The starting design is a 113-residue nanobody set against a bacterial CoA-binding protein. It meets the target side-on, using framework residues as well as its CDR loops.

Target sequence: MFISPSDSDIKNLLSTAKTIAIVGLSPRTERPSNGVARYLIEAGYRIIPVNPGQSEILSLKCYADLSEVGEKVDIVNVFRRAEDTPGIVEMAAAYNAPAVWLQQGIISQKSAEIAHRTGMFFIMDRCIKIEHQRLAIGITKSS

Starting nanobody: DVQLQASGGGSVQAGGSLRLSCVASQNISDFDYLGWYRQVPGSQRERVALIIYGIIRYAGSVEGRFTISRDNAKNSIYLQMNNLKPEDSAVYYCRAVNDRSYWGQGTQVTVSS

Here is the predicted structure of the unmutated complex.
Amino acid sequence: MFISPSDSDIKNLLSTAKTIAIVGLSPRTERPSNGVARYLIEAGYRIIPVNPGQSEILSLKCYADLSEVGEKVDIVNVFRRAEDTPGIVEMAAAYNAPAVWLQQGIISQKSAEIAHRTGMFFIMDRCIKIEHQRLAIGITKSS
Amino acid sequence: DVQLQASGGGSVQAGGSLRLSCVASQNISDFDYLGWYRQVPGSQRERVALIIYGIIRYAGSVEGRFTISRDNAKNSIYLQMNNLKPEDSAVYYCRAVNDRSYWGQGTQVTVSS
Repeated sequence: MFISPSDSDIKNLLSTAKTIAIVGLSPRTERPSNGVARYLIEAGYRIIPVNPGQSEILSLKCYADLSEVGEKVDIVNVFRRAEDTPGIVEMAAAYNAPAVWLQQGIISQKSAEIAHRTGMFFIMDRCIKIEHQRLAIGITKSS
Repeated sequence: DVQLQASGGGSVQAGGSLRLSCVASQNISDFDYLGWYRQVPGSQRERVALIIYGIIRYAGSVEGRFTISRDNAKNSIYLQMNNLKPEDSAVYYCRAVNDRSYWGQGTQVTVSS
């Protein structure tokens, strides 16, 4: 059974993370993933877009797949349909990412079970932008 | 460059205990993540325990049986493994991550029934 992380745990994660891969980041400015990405860039995080079929989003190199990124990723933030998220959580585990965050409205018990099985920090059904604002994290240096 | 030296592996009967140690060549408080992984031949390494800035997570298969800990003064990370099962047999690797990922050379754990 999934148990949501405490505010203290979320604050620690957001205060210490530097690099966030956003799976399902859209190049369209009206999409929620784009707005969240812009917020996180402004907050000082290094953002790595992951979206097949795009080479660049928000002037950042975009990878077709998480496995191609080649650098440390602290949080895998996911904007995909709930039924697609278990496979993404498996890929994040294979990439040795420490944390996976499914965005608001995305609920997958199967994804939570995979994260638990693989020892990952896991959040779902929350917006990372809203939590960052609510917990008063401030500006993060991405290096 | 960072060196990680893992030790403490060995053979033990099911139900037994082992304590793994991993000594780093630099201050372990400099790392973002610390963890233990294990690998059986022919499989990918799997994470069994993770420390990320005071947050501890365990793989479900070891939760309640394994405890990860650290000793900053000794630059060491530990894995206490209790109630060991044959399926815990693997080479265990410690890992430390800052902007780069560093791995220990591994220590073999063999659990017989």

Numbering runs sequentially along each chain rather than following an antibody scheme. All structures and binding effects here are computed, not observed.

The binder's CDR1 sits against target Lys72 and Asp74. CDR2 stretches from the target helix bearing Asp9 and Thr16 across to Pro98 and Phe121, while the framework hydrogen-bonds to the target backbone around Asn96 and His116. Each variant alters the running best, initially this design.

## Arginine 57 to glycine

After Arg57→Gly, how well does the nanobody bind? Probably less well. This CDR2 arginine forms a salt bridge with target Asp9 and lies along Gly119, Met120 and Phe121. Glycine has no side chain for either job, and the variant has no reliable placement on the target.

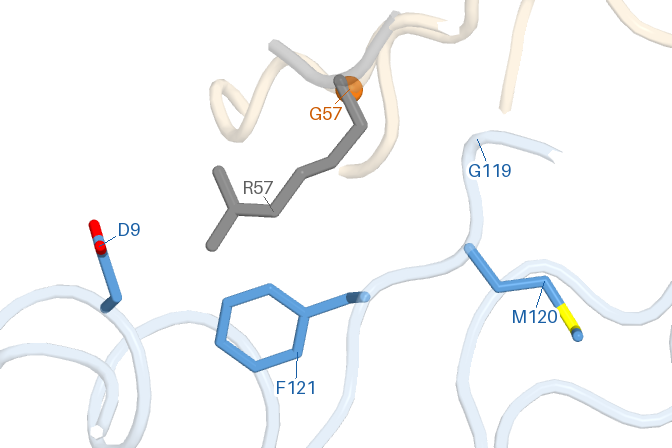
Arg57→Gly near target Asp9 and Gly119 to Phe121, with the old side chain gray, the new one orange and target residues blue. Only one of the repeated predictions is pictured each time, with dashes for its possible hydrogen bonds; some don't hold up in repeat predictions, and the text doesn't count them.

## Positions 52 and 99

Does binding survive Ile52→Met with Asp99→Tyr intact? No, it is predicted to weaken. Ile52 in CDR2 rests on target Pro98, while Asp99 in CDR3 has no consistent partner. The variant's position becomes uncertain, and either change could be responsible.

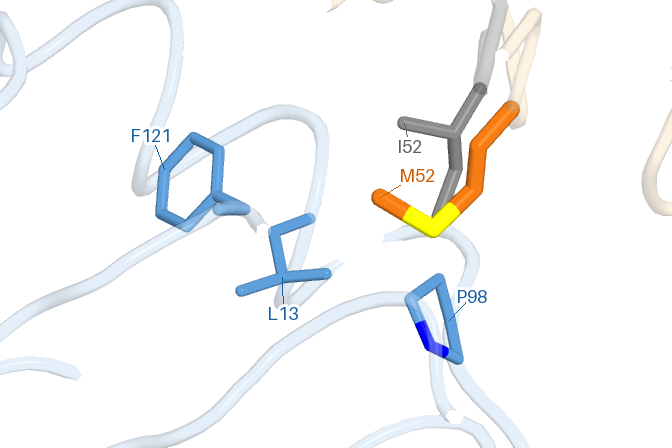
Ile52→Met near target Leu13, Pro98 and Phe121.

## Tyrosine 33 to phenylalanine

What happens to binding with Tyr33→Phe? Predicted binding decreases. This CDR1 tyrosine lies against target Lys72, Asp74 and Pro98, and hydrogen-bonds to Asp74 and the Val73 backbone. Phenylalanine lacks only the hydroxyl, yet no dependable binding mode emerges, suggesting that those bonds matter.

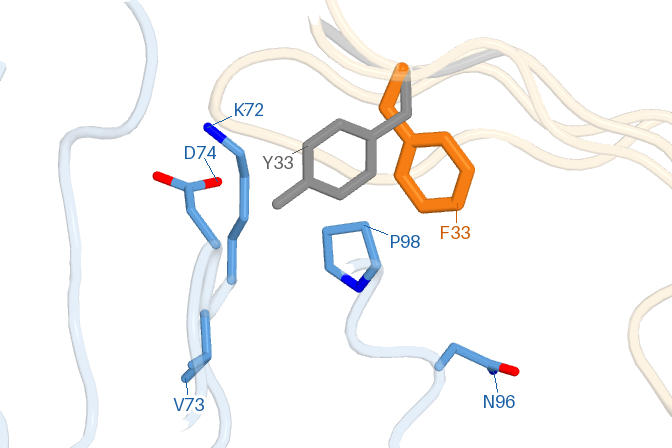
Tyr33→Phe, overlaid on the earlier pose, near target Lys72, Val73, Asp74 and Pro98.

## Isoleucine 55 to serine

Does binding go down after Ile55→Ser? Yes, according to the prediction. Ile55 in CDR2 touches target Asp9 and Phe121. Small, polar serine probably cannot cover the aromatic ring as well, and the variant finds no clear seat.

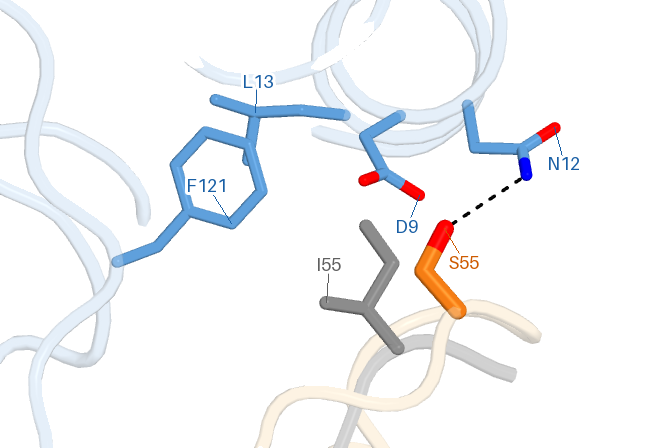
Ile55→Ser near target Asp9, Asn12, Leu13 and Phe121.

## Tyrosine 53 to aspartate

Is Tyr53→Asp expected to enhance or reduce affinity? It is expected to reduce it, and the docking becomes uncertain. The CDR2 tyrosine leans on target Thr16. A negative charge may be unwelcome against this stretch of helix.

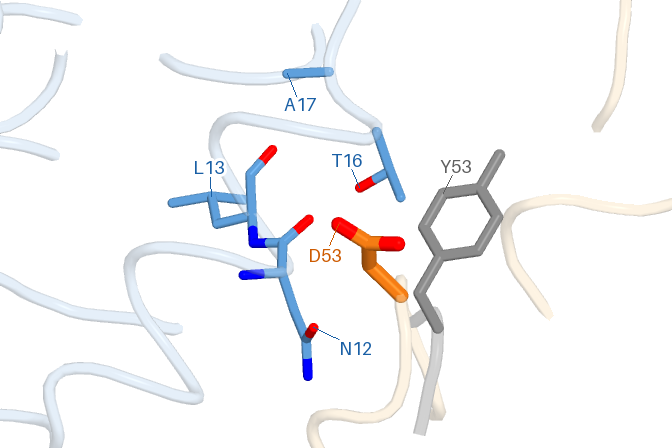
Tyr53→Asp, overlaid on the earlier pose, near target Asn12, Leu13, Thr16 and Ala17.

## Positions 32 and 57

How well does the nanobody bind after Asp32→Thr and Arg57→Tyr? Probably less well. Two salt bridges are given up, binder Asp32 to target Lys72 and binder Arg57 to target Asp9. No trustworthy pose remains, and the two effects cannot be separated.

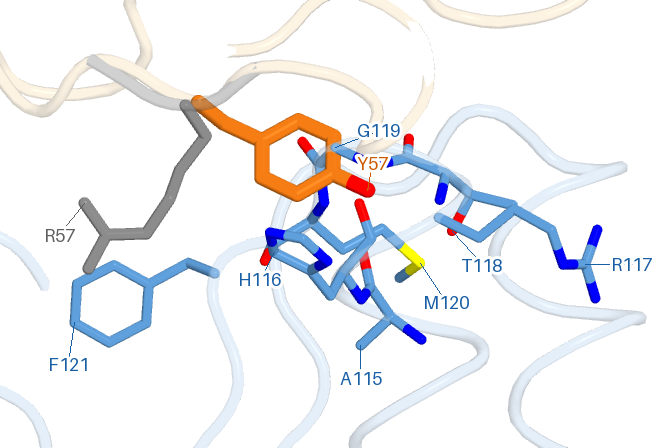
Arg57→Tyr, overlaid on the earlier pose, near target Ala115 through Phe121.

## Leucine 50 to valine

Does binding hold up under Leu50→Val? No, it weakens in the model. Leu50 in CDR2 presses on target Pro98. Shorter valine may fail to reach the proline ring, though the variant's placement is too uncertain to tell.

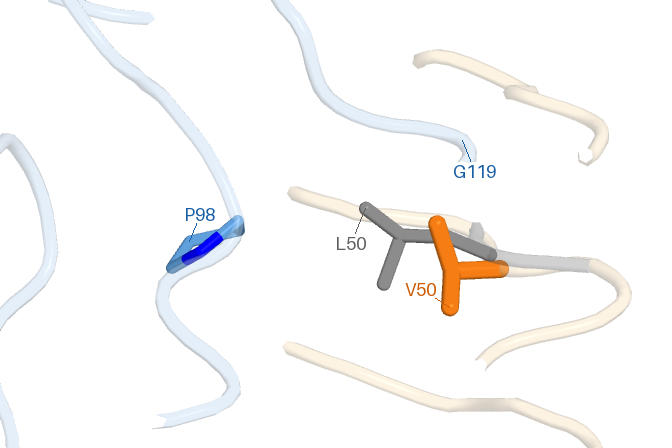
Leu50→Val, overlaid on the earlier pose, near target Pro98 and Gly119.

## Tyrosine 58 to glutamate

What does Tyr58→Glu do to binding? Computed binding decreases, with no settled pose. This CDR2 tyrosine only grazes target His116 and Gly119, so its contacts do not explain the loss.

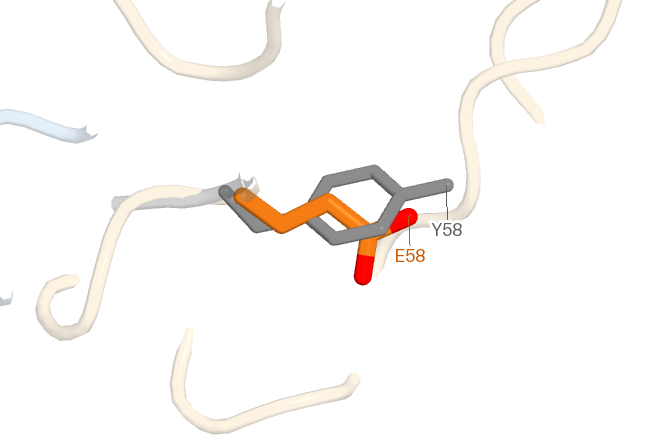
Tyr58→Glu, with no target residue close enough to draw.

## Tyrosine 58 to arginine

Does binding drop with Tyr58→Arg? Yes, it is predicted to, again without a clear pose. Since both charges fare worse at a position so lightly in contact, the tyrosine may be supporting the nanobody's own structure.

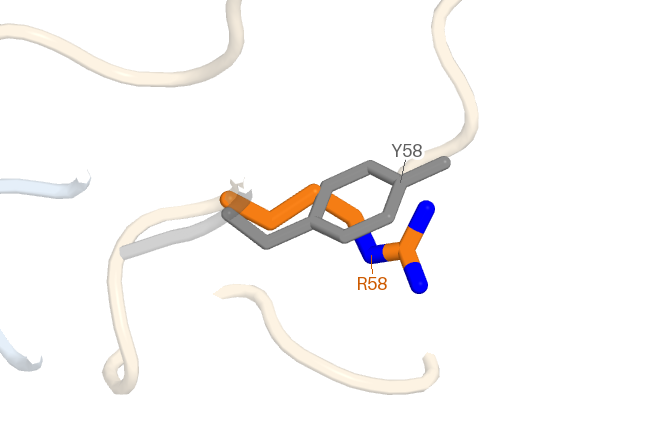
Tyr58→Arg, with no target residue close enough to draw.

## Positions 52 and 95

Should Ile52→Leu with Arg95→Lys raise or lower affinity? The pair is expected to lower it. Ile52 sits on target Pro98, and Arg95 in CDR3 brushes target Asn96. Both changes are conservative, yet the arrangement becomes uncertain, and neither can be blamed alone.

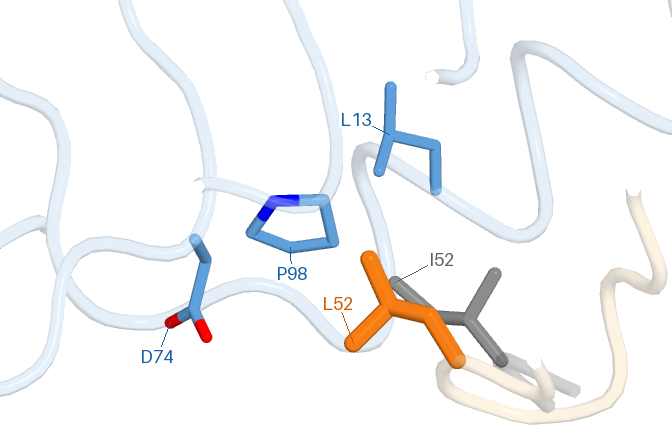
Ile52→Leu near target Leu13, Asp74 and Pro98.

## Positions 53 and 95

After Tyr53→Phe and Arg95→Tyr, how well does the nanobody bind? Probably far better, and this variant becomes the running best. Where Tyr53 touched only target Thr16, Phe53 meets Leu13, Thr16, Ala17 and Asp74, a partly nonpolar patch that plausibly suits a plain ring. Tyr95, like the arginine, only skims target Asn96.

Elsewhere, binder Tyr37 gains a hydrogen bond to Asn96, binder Arg47 loses its bond to the target Thr118 backbone, and binder Leu50 leaves Pro98. The credit belongs to the pair, and both changes carry forward.

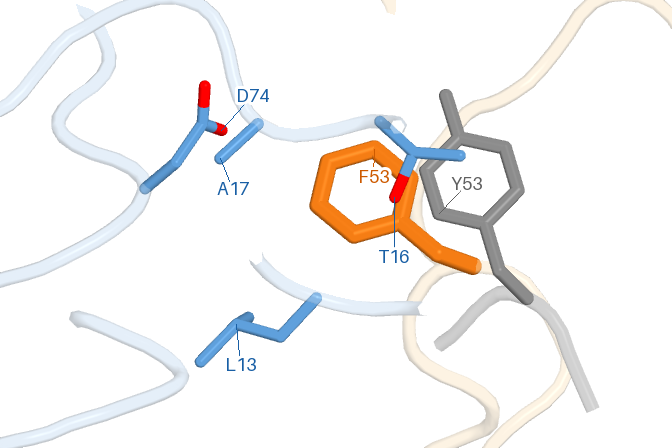
Tyr53→Phe near target Leu13, Thr16, Ala17 and Asp74.

## Valine 97 to asparagine

Does binding come through Val97→Asn intact? No, it is predicted to weaken. Val97 in CDR3 lies against target Lys72, and asparagine keeps that contact while adding a hydrogen bond. The bond may not repay the cost of stripping water from an amide, whereas valine suits the lysine's hydrocarbon stem.

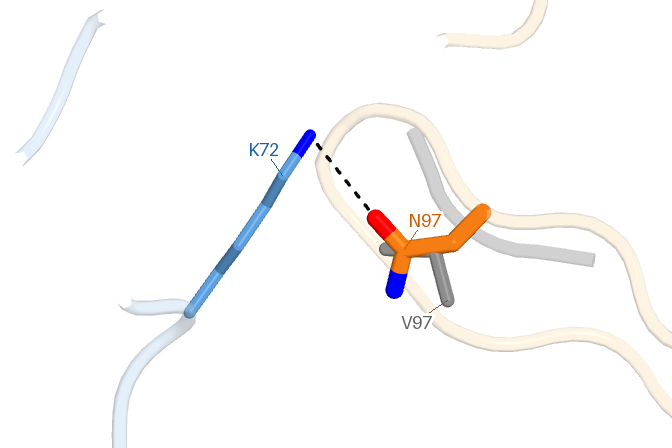
Val97→Asn beside target Lys72.

## Tyrosine 33 to glutamine

What happens to binding with Tyr33→Gln? Predicted binding falls sharply, and no credible pose is left. Glutamine could hydrogen-bond to target Asp74, but has no ring to lay against Lys72 and Pro98. Together with the phenylalanine result, this suggests that the position needs both ring and hydroxyl.

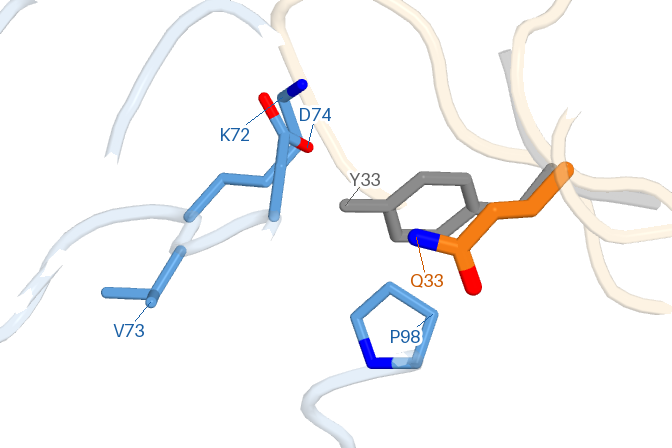
Tyr33→Gln near target Lys72, Val73, Asp74 and Pro98.

## Isoleucine 52 to leucine

Does binding go down after Ile52→Leu alone? No, it goes up in the prediction, making this the running best. Leucine keeps the contact with target Pro98, and binder Leu50 returns to that ring, although binder Gly60 loses a backbone hydrogen bond to target Arg117.

Moving the side chain's branch point may let the two leucines fit around the proline. The earlier loss with this change involved Arg95→Lys and a different background.

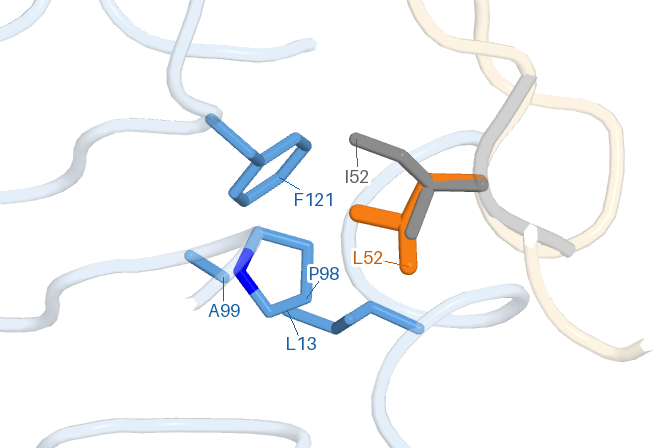
Ile52→Leu near target Leu13, Pro98, Ala99 and Phe121.

## Arginine 57 to serine

Is Arg57→Ser expected to enhance or reduce affinity? It is expected to reduce it. In the running best, Arg57 covers target Gly119, Met120 and Phe121 but no longer pairs with Asp9. Serine trades that coverage for a hydrogen bond to the Gly119 backbone, apparently a poor exchange, and binder Phe53 slips off target Leu13.

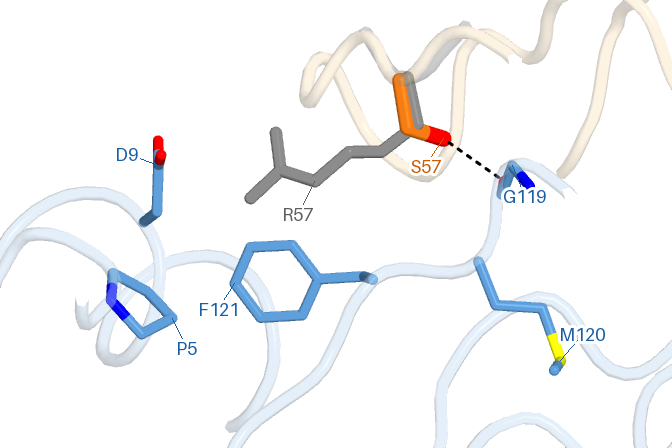
Arg57→Ser near target Asp9, Gly119, Met120 and Phe121.

## Arginine 57 to valine

How well does the nanobody bind after Arg57→Val? Probably better, so this becomes the running best. Valine retains the contacts with target Gly119, Met120 and Phe121, and binder Arg47 now touches Gly119 and hydrogen-bonds to its backbone. The site seems to reward compact nonpolar bulk, which glycine and serine lack and a large tyrosine may overshoot.

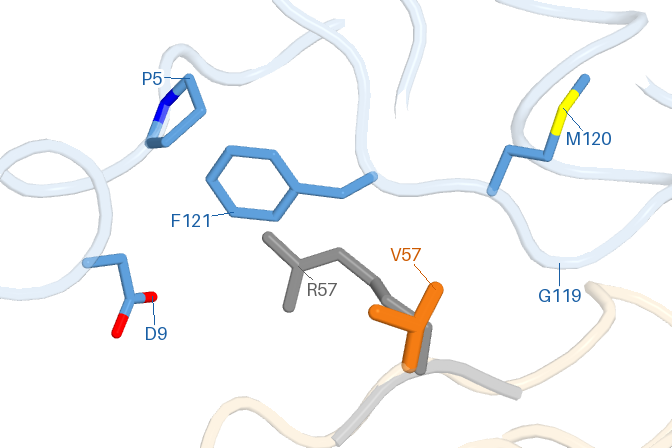
Arg57→Val near target Asp9, Gly119, Met120 and Phe121.

## Tyrosine 95 to glycine

Does binding survive Tyr95→Gly intact? No, modelled binding weakens. The tyrosine's light touch on target Asn96 disappears. Binder Arg47 also bonds differently to Asn96, losing its hold on that backbone, and stops resting against target Gly119. Tyr95 may therefore help by bracing its neighbors.

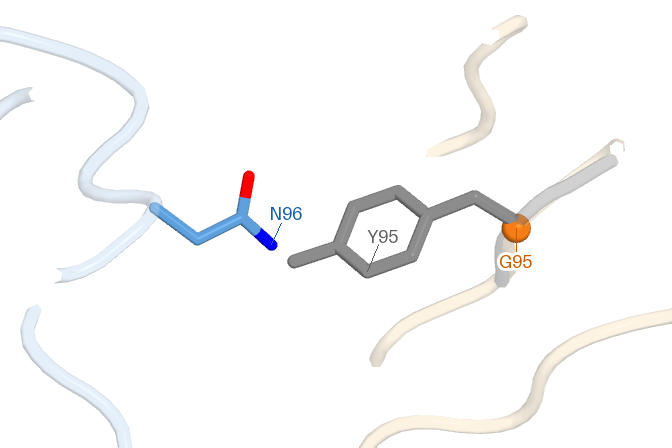
Tyr95→Gly near target Asn96.

## Phenylalanine 53 to serine

What does Phe53→Ser do to binding? Predicted binding stays about level, and the running best keeps phenylalanine. The ring touches target Leu13, Thr16, Ala17 and Asp74, while its backbone bonds to Asn12. Serine touches Asn12 and Thr16 and hydrogen-bonds to the latter, while binder Tyr33 loses its bond to the target Val73 backbone. The new polar contact may offset the losses, so a ring seems optional here.

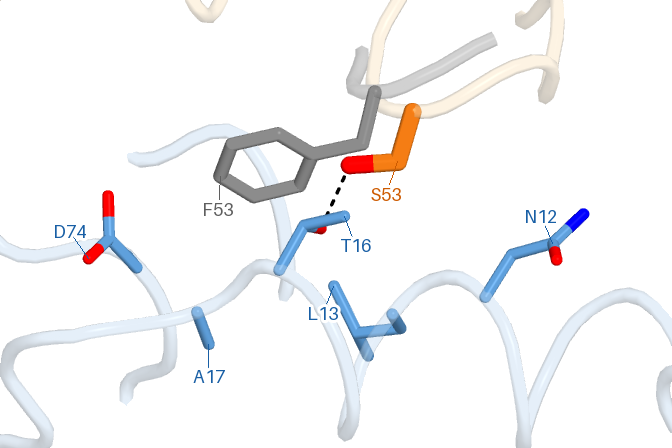
Phe53→Ser near target Asn12, Leu13, Thr16, Ala17 and Asp74.

## What this target wants

The overall best carries Ile52→Leu, Tyr53→Phe, Arg57→Val and Arg95→Tyr. It is predicted to bind far better than the start, with a confidently modelled interface.

Final nanobody: DVQLQASGGGSVQAGGSLRLSCVASQNISDFDYLGWYRQVPGSQRERVALILFGIIVYAGSVEGRFTISRDNAKNSIYLQMNNLKPEDSAVYYCYAVNDRSYWGQGTQVTVSS

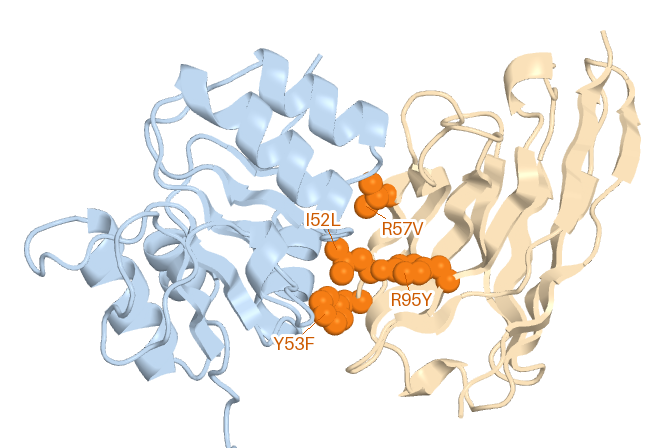
The final complex, with the target pale blue, the binder pale orange and side chains that differ from the start as orange spheres.

The predictions favor a nonpolar CDR2 face: binder Leu50 and Leu52 on target Pro98, Ile55 against target Leu13 and Phe121, and Val57 along target Gly119 to Phe121. Binder position 53 accepts phenylalanine or serine, while aspartate fares worse than the original tyrosine.

Around this face, they favor binder Tyr33, with both ring and hydroxyl, at target Lys72 to Asp74, and nonpolar Val97 against Lys72. Binder Asp32 keeps its salt bridge to that lysine, though it is never changed alone. Framework Tyr37, Arg47, Gly60 and Glu63 supply hydrogen bonds but go untested.

The predictions argue against shortening binder Leu50, putting serine at 55 or 57, charging position 58, or placing glycine at 57 or 95. At positions 57 and 97, a new hydrogen bond appears to be no substitute for a good nonpolar fit.